# Antibody Fv variants against a Methylococcaceae DUF6129 protein

This site on the DUF6129 domain-containing protein from Methylococcaceae posed a mixed chemical problem. Strands bearing hydrophobic and small polar residues lay beside a helix and loop rich in carboxylates. A binder had to cover both, while giving polar groups new partners for any water it displaced.

Target sequence: MALTTEAIEQIRGQLETEATAAQHLAALRQAFPGLSMTRCDASDIDTETPVLETARFNLYLLDAADHCAHVTADPSRATGLILAEKAKGAVK

Starting Fv: VH: QVQLVQSGAEVKKPGSSVKVSCKASGGTFTTIRTHWVRQAPGQGLEWIGRIYPKDGTTNYNQKFKGRATITADKSTSTAYMELSSLRSEDTAVYYCARRGRGHIFLLAYWGQGTLVTVSS VL: QIQLTQSPSSLSASVGDRVTITCSASSSSQIMYWYQQKPGKAPKAWIYYTSHLQSGVPSRFSGSGSGTDYTLTISSLQPEDFATYYCQQADGSIYTFGGGTKVEIK

The two are predicted to dock like this:
């Protein structure tokens, strides 16, 4: 299921609200049921480029349609989301 | 490409500590986490914790909090795992492992393992 | 922390049999990882992102699942498939392995 630029901005707005990473991920699963969803620590994936950054989170798009799964910058190729939680007090 | 070479086998007495090393070569050390996993004889894999060498941030399996200390030395590309207050149940092969580039969350590279035997 | 329950803990099957190993997670996730381990050796990465085979893994292996329930299937068991298989997930910064499934060839 492809994402639009409007969907990315909706996700940004949601991630800026007060909730746990788990609560955010649950809400994203409801909003985008065709996408795989996972969460990690921001430093698990900091060699990749996020599609969006907030104070508490970085969001990555996963393309798993190809033989080898990889992070993509192209919302139209996304098959999943990775929500990366930043360490408390960290600002990027 | 990435190779992880661990320190040799150790025999320890109950109540003592052990420190296992894991030297990485053939890849980036500072920006990729090193994980520690153990396996008691005849048992399954048990994740201990990990370290991000760039800033020293660690995360631990709750079971090992207070006993395990994971550190890294960037100048030698070496990670360490120290386990204190050893008991016979800590007898296991201890592995270091690292994530593969492009394979998110997969522990693609493993050291050869270090047998730690705890006996009186 | 996530808990992963693998079943069965061990099984015996004949060459050519279809073998299915299950892994159930205590909380929902859409990504599962699998490892093969032979006696005396370190684990090998086998399946990543639930269904993608690591390089060199024979096509008789497959992975599937979503939510809390995941499977590893061997479509036609071969003698070299004797090993223990572990599932693994990560949730935030915490990694968890399943208890393992030992596959024995009759």
């Amino acid at each position: 299921m492809a994402l639009t630029t409007e969907a990315i901005e909706q996700i940004r707005g949601q991630l800026e609200t007060e909730a746990t990473a788990a609560q955010h991920l649950a809400a994203l699963r409801q909003a985008f049921p065709g996408l795989s969803m996972t969460r990690c620590d921001a430093s698990d994936i900091d060699t990749e480029t996020p599609v969006l950054e907030t104070a508490r989170f970085n969001l990555y798009l996963l393309d798993a349609a190809d033989h080898c799964a990889h992070v993509t910058a192209d919302p139209s190729r996304a098959t999943g989301l990775i929500l990366a939680e930043k360490a408390k007090g960290a600002v990027k | 490409q990435v190779q992880l070479v661990q320190s040799g086998a150790e025999v320890k007495k109950p109540g003592s500590s052990v420190k296992v090393s894991c030297k990485a070569s053939g890849g980036t050390f500072t920006t990729i986490r090193t994980h520690w996993v153990r396996q008691a004889p005849g048992q399954g894999l048990e994740w201990i914790g990990r370290i991000y060498p760039k800033d020293g941030t660690t995360n631990y399996n709750q079971k090992f909090k207070g006993r395990a200390t994971i550190t890294a030395d960037k100048s030698t590309s070496t990670a360490y795992m120290e386990l204190s207050s050893l008991r016979s149940e800590d007898t296991a092969v201890y592995y270091c492992a690292r994530r593969g580039r492009g394979h998110i969350f997969l522990l693609a590279y493993w050291g050869q393992g270090t047998l730690v035997t705890v006996s009186s | 922390q996530i808990q992963l329950t693998q079943s069965p803990s061990s099984l015996s099957a004949s060459v050519g049999d279809r073998v299915t190993i299950t892994c159930s997670a205590s909380s929902s996730s859409q990504i599962m990882y699998w490892y093969q381990q032979k006696p005396g050796k370190a684990p090998k990465a086998w399946i990543y992102y639930t269904s993608h085979l690591q390089s060199g893994v024979p096509s008789r292996f497959s992975g599937s699942g979503s939510g809390t329930d995941y499977t590893l299937t061997i479509s036609s068991l071969q003698p070299e498939d004797f090993a223990t298989y572990y599932c693994q997930q990560a949730d935030g910064s915490i990694y968890t392995f399943g208890g393992g499934t030992k596959v024995e060839i009759k």

All structures and binding effects here were computed, and none was tested by experiment. Numbering is sequential along each chain. Binder residues carry the prefix VH or VL, and unprefixed residues belong to the target. Each variant was made from, and compared with, the best design so far, called the template.

## 1. VL S29R

VL S29R left predicted affinity about the same, and the template stood. This CDR-L1 serine only grazed target R29, and the arginine found no lasting partner, so little was lost or gained.

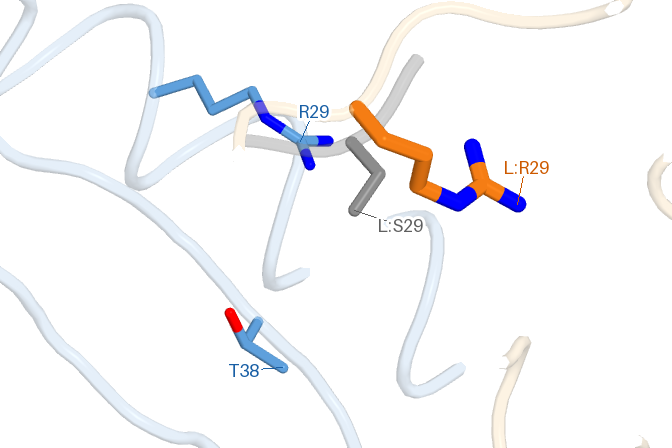
VL S29R near target R29 and T38, with the old side chain gray, the new one orange and target residues blue. The close-ups each come from a single predicted structure, whose polar contacts are dashed; some don't hold up in repeat predictions, and the text doesn't count them.

## 2. VL S93N

VL S93N ranked level with the template and was not kept. The CDR-L3 serine brushed D41 and D44, whereas asparagine brushed only D41. VH R33 lost a hydrogen bond to the S43 backbone at no evident cost.

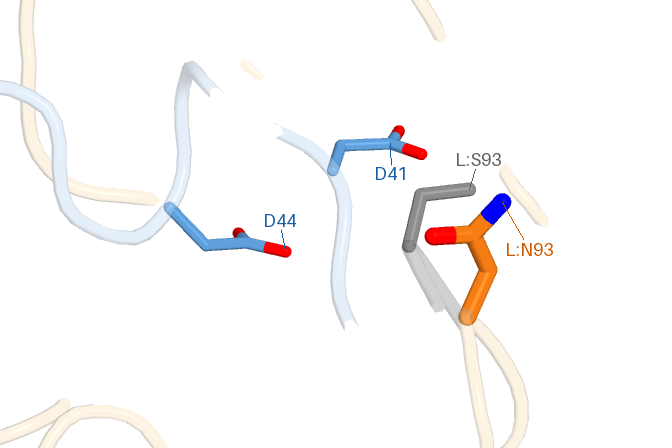
VL S93N beside target D41 and D44.

## 3. VH R50F

With VH R50F, predicted affinity fell. The CDR-H2 arginine had formed a salt bridge with D44, which phenylalanine cannot do. Losing that charge pair was a plausible cause, but the variant could not be placed reliably on the target, so its contacts remained unknown.

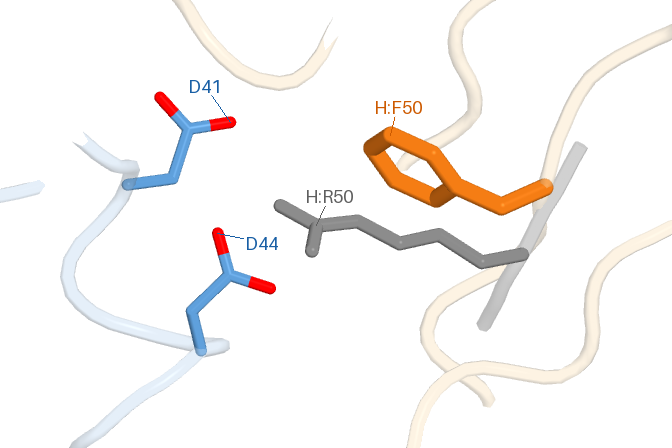
VH R50F beside target D41 and D44.

## 4. VL I31W

VL I31W outperformed the template in silico by a wide margin and replaced it. Isoleucine at this CDR-L1 position had rested against T38 alone. Tryptophan spread across S36, M37, T38, L62, G80 and I82, and its broad indole probably buried strand surface that isoleucine could not reach. Nearby, the VL S29 backbone gained a hydrogen bond to R29, and VL Q30 settled against T38.

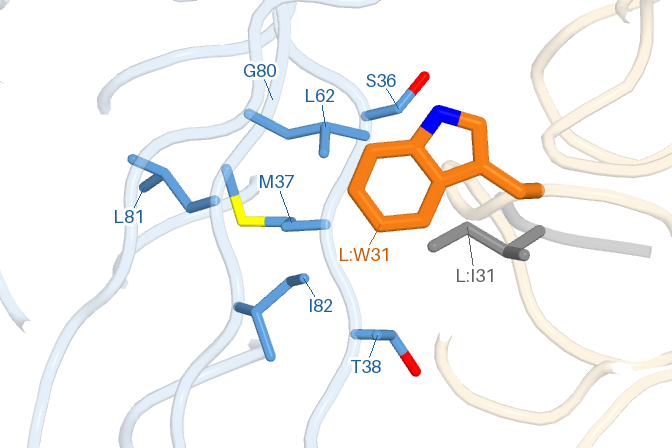
VL I31W among target S36, M37, T38, L62, G80, L81 and I82.

## 5. VH I104V

VH I104V ranked lower than the new template. The CDR-H3 isoleucine had contacted I82, while valine, one carbon shorter, lay against C40 and I45 instead. The longer reach toward I82 seemed to be worth more than these replacement contacts.

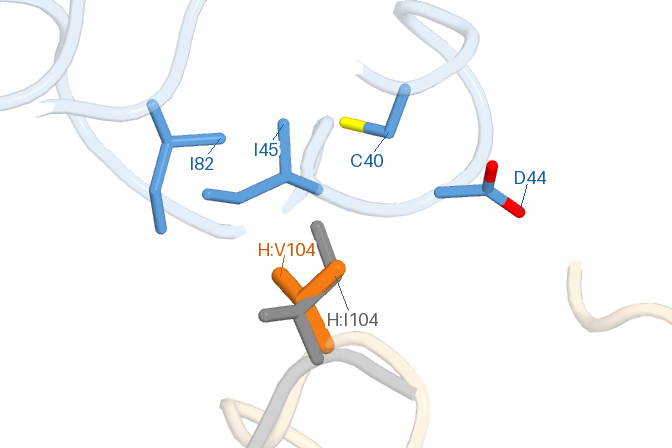
VH I104V with target C40, D44, I45 and I82.

## 6. VH I104V and VL S29N

Combining VH I104V with VL S29N decreased predicted affinity. Valine again lost I82, this time touching only I45. VL N29 kept the serine's hydrogen bonds to R29 and the M37 backbone, both made through the binder's main chain. Since valine alone had also ranked lower, it was the likelier cause.

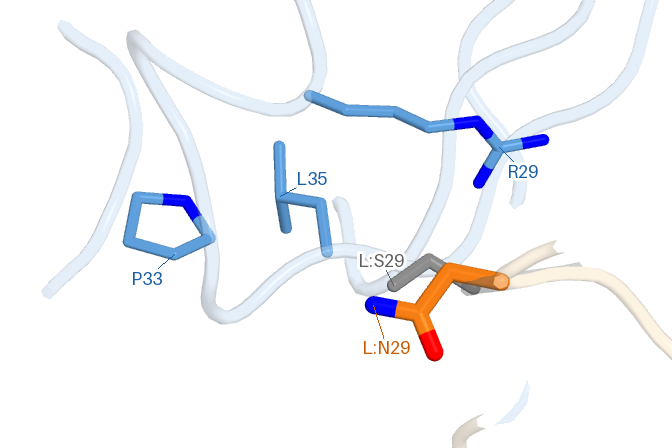
VL S29N with target R29, P33 and L35.

## 7. VH R33M

VH R33M was comparable to the template by the score and was not retained. The CDR-H1 arginine had formed salt bridges with D41 and D44 and hydrogen bonds with S43, whereas methionine simply leaned on S43 and D44.

Other contacts may have compensated. VH R50 gained a hydrogen bond to S43, VL S93 gained one to the D41 backbone, and VH Y52 packed against D46, although VL S28 lost its backbone bond to R29.

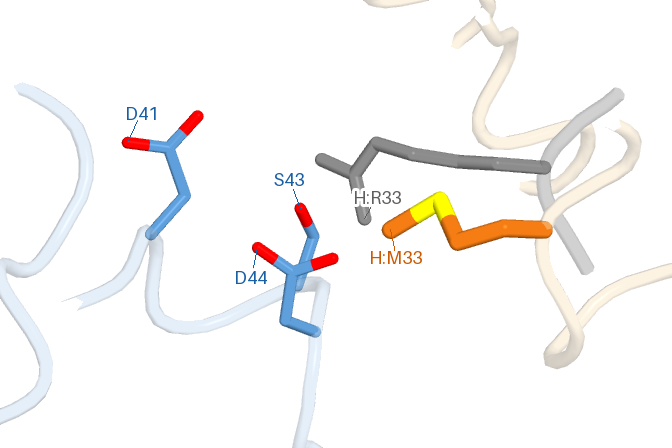
VH R33M facing target D41, S43 and D44.

## 8. VL W31F

VL W31F underperformed in silico. Phenylalanine still covered S36, T38 and L62 but missed M37, G80 and I82, and VL Q30 came away from T38. A single aromatic ring was apparently too small for this patch.

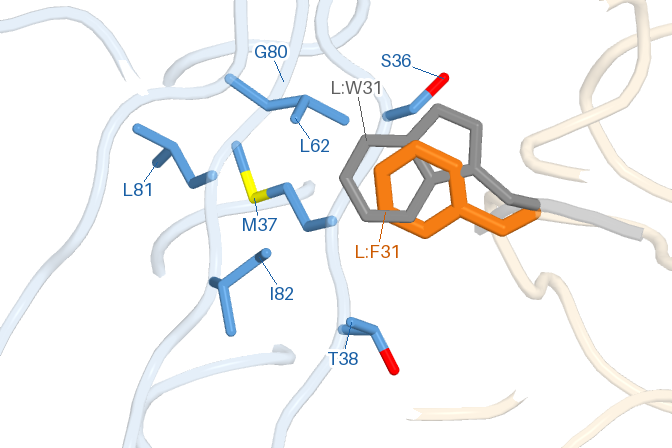
VL W31F among target S36, M37, T38, L62, G80, L81 and I82.

## 9. VH R33S

Predicted affinity rose with VH R33S, and this variant became the template. Serine traded the arginine's salt bridges and S43 contacts for a hydrogen bond to D44. VH R50 lost a salt bridge with D41 but bonded to S43 and packed against D44, while VH Y52 packed against D46.

Some of those shifts had also accompanied methionine, without benefit. A small polar residue may have left VH R50 more room against D44 than either long side chain did.

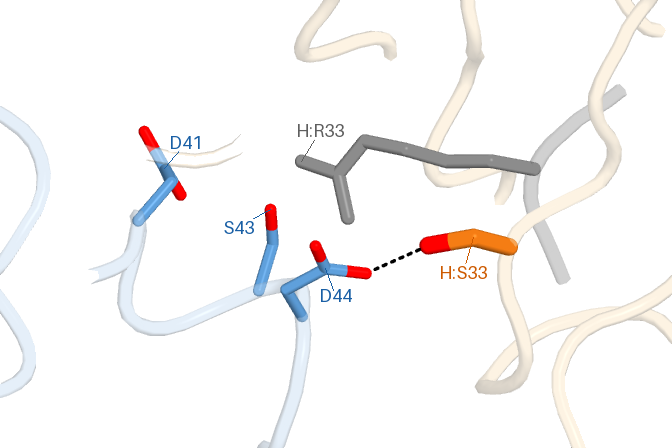
VH R33S facing target D41, S43 and D44.

## 10. VL W31F with VH S33 in place

Repeated on the updated template, VL W31F was inferior by the score. Of the tryptophan's partners, phenylalanine kept only L62. Target D44 also lost its hydrogen bond with VH S33, its packing with VH R50 and its salt bridge with VH R99. New contacts from VH I104 to T38 and from VL Q30 to S36 and M37 evidently did not make up the difference.

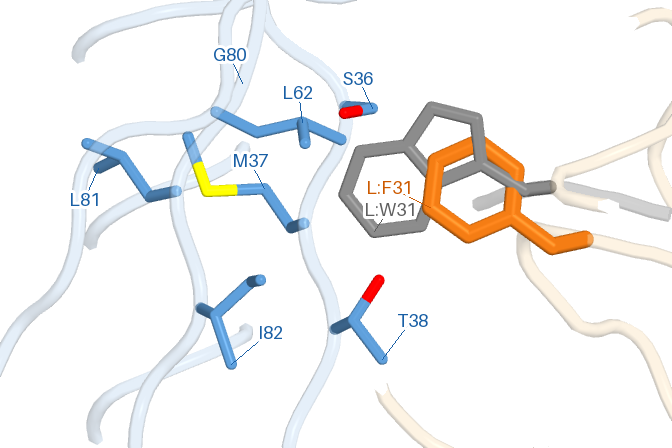
VL W31F with target S36 to T38, L62 and G80 to I82.

## 11. VL W31T

VL W31T lowered predicted affinity. The short threonine only skimmed S36 and L62, probably leaving much of the patch uncovered. VH S33 and VH R99 lost hydrogen bonds to D44, while contacts appeared from VH R99 to T47, VH I104 to E48 and VL Y95 to D44.

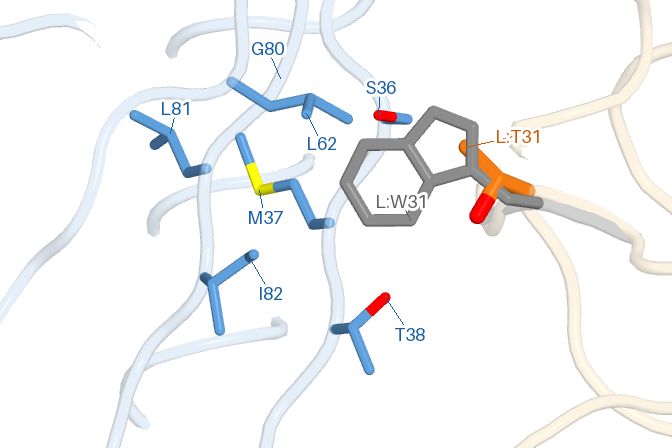
VL W31T with target S36 to T38, L62 and G80 to I82.

## 12. VH T31N and VL W31M

The variant carrying VH T31N and VL W31M ranked far lower. In CDR-H1, asparagine stayed at the fringe of D46 and T47, as threonine had. VL M31 retained only L62, and D44 lost the same interactions as in variant 10, though it gained contact with VH F105. Removing the indole probably contributed, but neither mutation was tested alone.

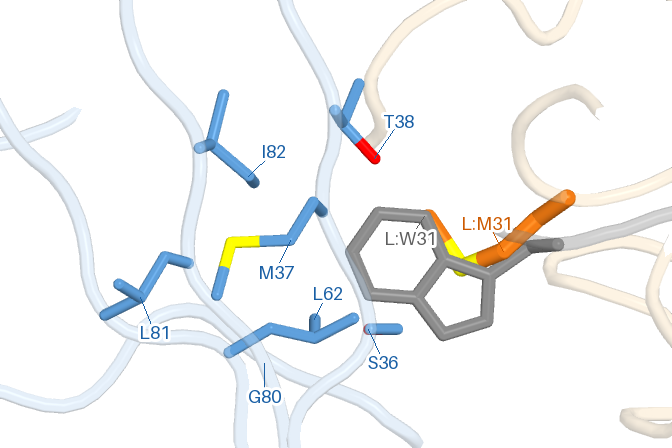
VL W31M with target S36 to T38, L62 and G80 to I82.

## 13. VH Y52L and VH R101H

Predicted affinity held roughly steady with VH Y52L and VH R101H, so neither was carried forward. In CDR-H2, leucine kept contact with S43 but gave up the tyrosine's packing and hydrogen bond with D46. In CDR-H3, histidine hardly reached T47, where arginine had rested. VL S93 gained packing against D41, which may have offset these losses.

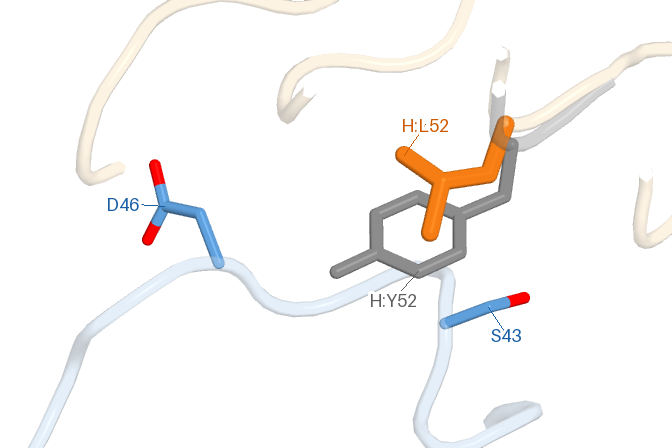
VH Y52L beside target S43 and D46.

## 14. VL W31F and VL H52N

Together, VL W31F and VL H52N made predicted affinity fall sharply. Phenylalanine again missed M37, G80 and I82, and VL Q30 lost contacts with S36 and T38. In CDR-L2, asparagine preserved the histidine's bond to the D66 backbone and its contact with A69, but lost both packing and a backbone hydrogen bond at A64. The drop exceeded that of VL W31F alone in variant 10, suggesting that the histidine mattered, at least once tryptophan was gone.

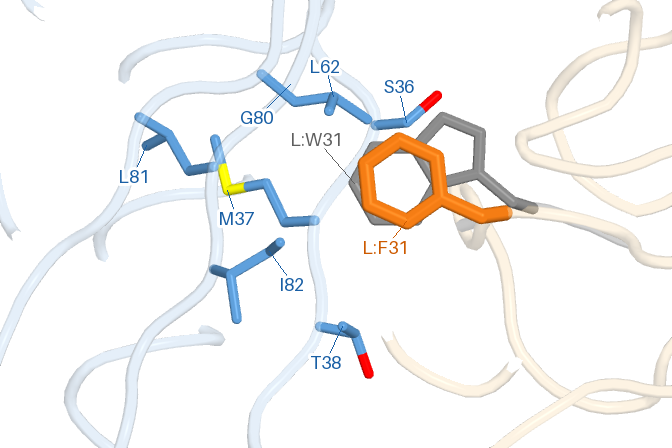
VL W31F amid target S36 to T38, L62 and G80 to I82.

## 15. VH Y52H and VL S29G

Pairing VH Y52H with VL S29G increased predicted affinity, and both mutations were kept. VH H52 preserved the tyrosine's contacts with S43 and D46 and added a hydrogen bond to the S43 backbone, plausibly because imidazole offers two ring nitrogens. VL G29 held the backbone bond to R29 and regained a main-chain bond to M37, perhaps helped by glycine's flexibility. VL Q30 lost its backbone bond to S36. Neither mutation was isolated, so the credit belonged to the pair.

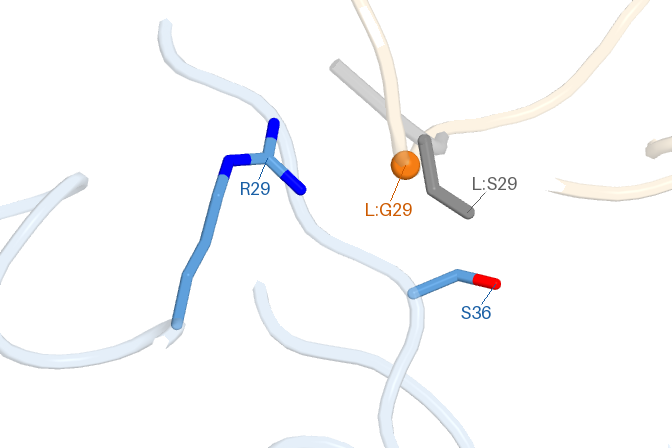
VL S29G near target R29 and S36.

## The final design and what the predictions favored

Variant 15 was the best overall and ranked far higher than the starting Fv. It carried VH R33S, VH Y52H, VL S29G and VL I31W.

Final Fv: VH: QVQLVQSGAEVKKPGSSVKVSCKASGGTFTTISTHWVRQAPGQGLEWIGRIHPKDGTTNYNQKFKGRATITADKSTSTAYMELSSLRSEDTAVYYCARRGRGHIFLLAYWGQGTLVTVSS VL: QIQLTQSPSSLSASVGDRVTITCSASSSGQWMYWYQQKPGKAPKAWIYYTSHLQSGVPSRFSGSGSGTDYTLTISSLQPEDFATYYCQQADGSIYTFGGGTKVEIK

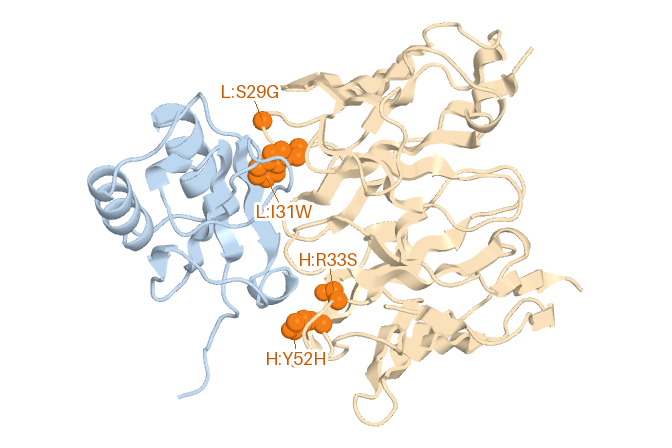
The final complex, with the target pale blue, the binder pale orange and side chains that differ from the start as orange spheres.

On the target's strands, the predictions favored broad nonpolar coverage, above all VL W31 across S36 to T38, L62, G80 and I82, with VH I104 reaching I82 and VH F105 against T38 and C40. Around this patch, VL H52 held A64 and D66, VL D91 paired with R39, and the backbones of VL G29 and VL G92 bonded to the target's main chain.

On the acidic side, they favored selective use of charge: arginine at VH 50, which joined VH R99 in bridging to D44, but a small serine at VH 33. Histidine at VH 52 was favored together with glycine at VL 29. The changes to avoid were a smaller residue at VL 31, especially alongside VL H52N, shortening VH I104, and replacing VH R50 with an uncharged aromatic.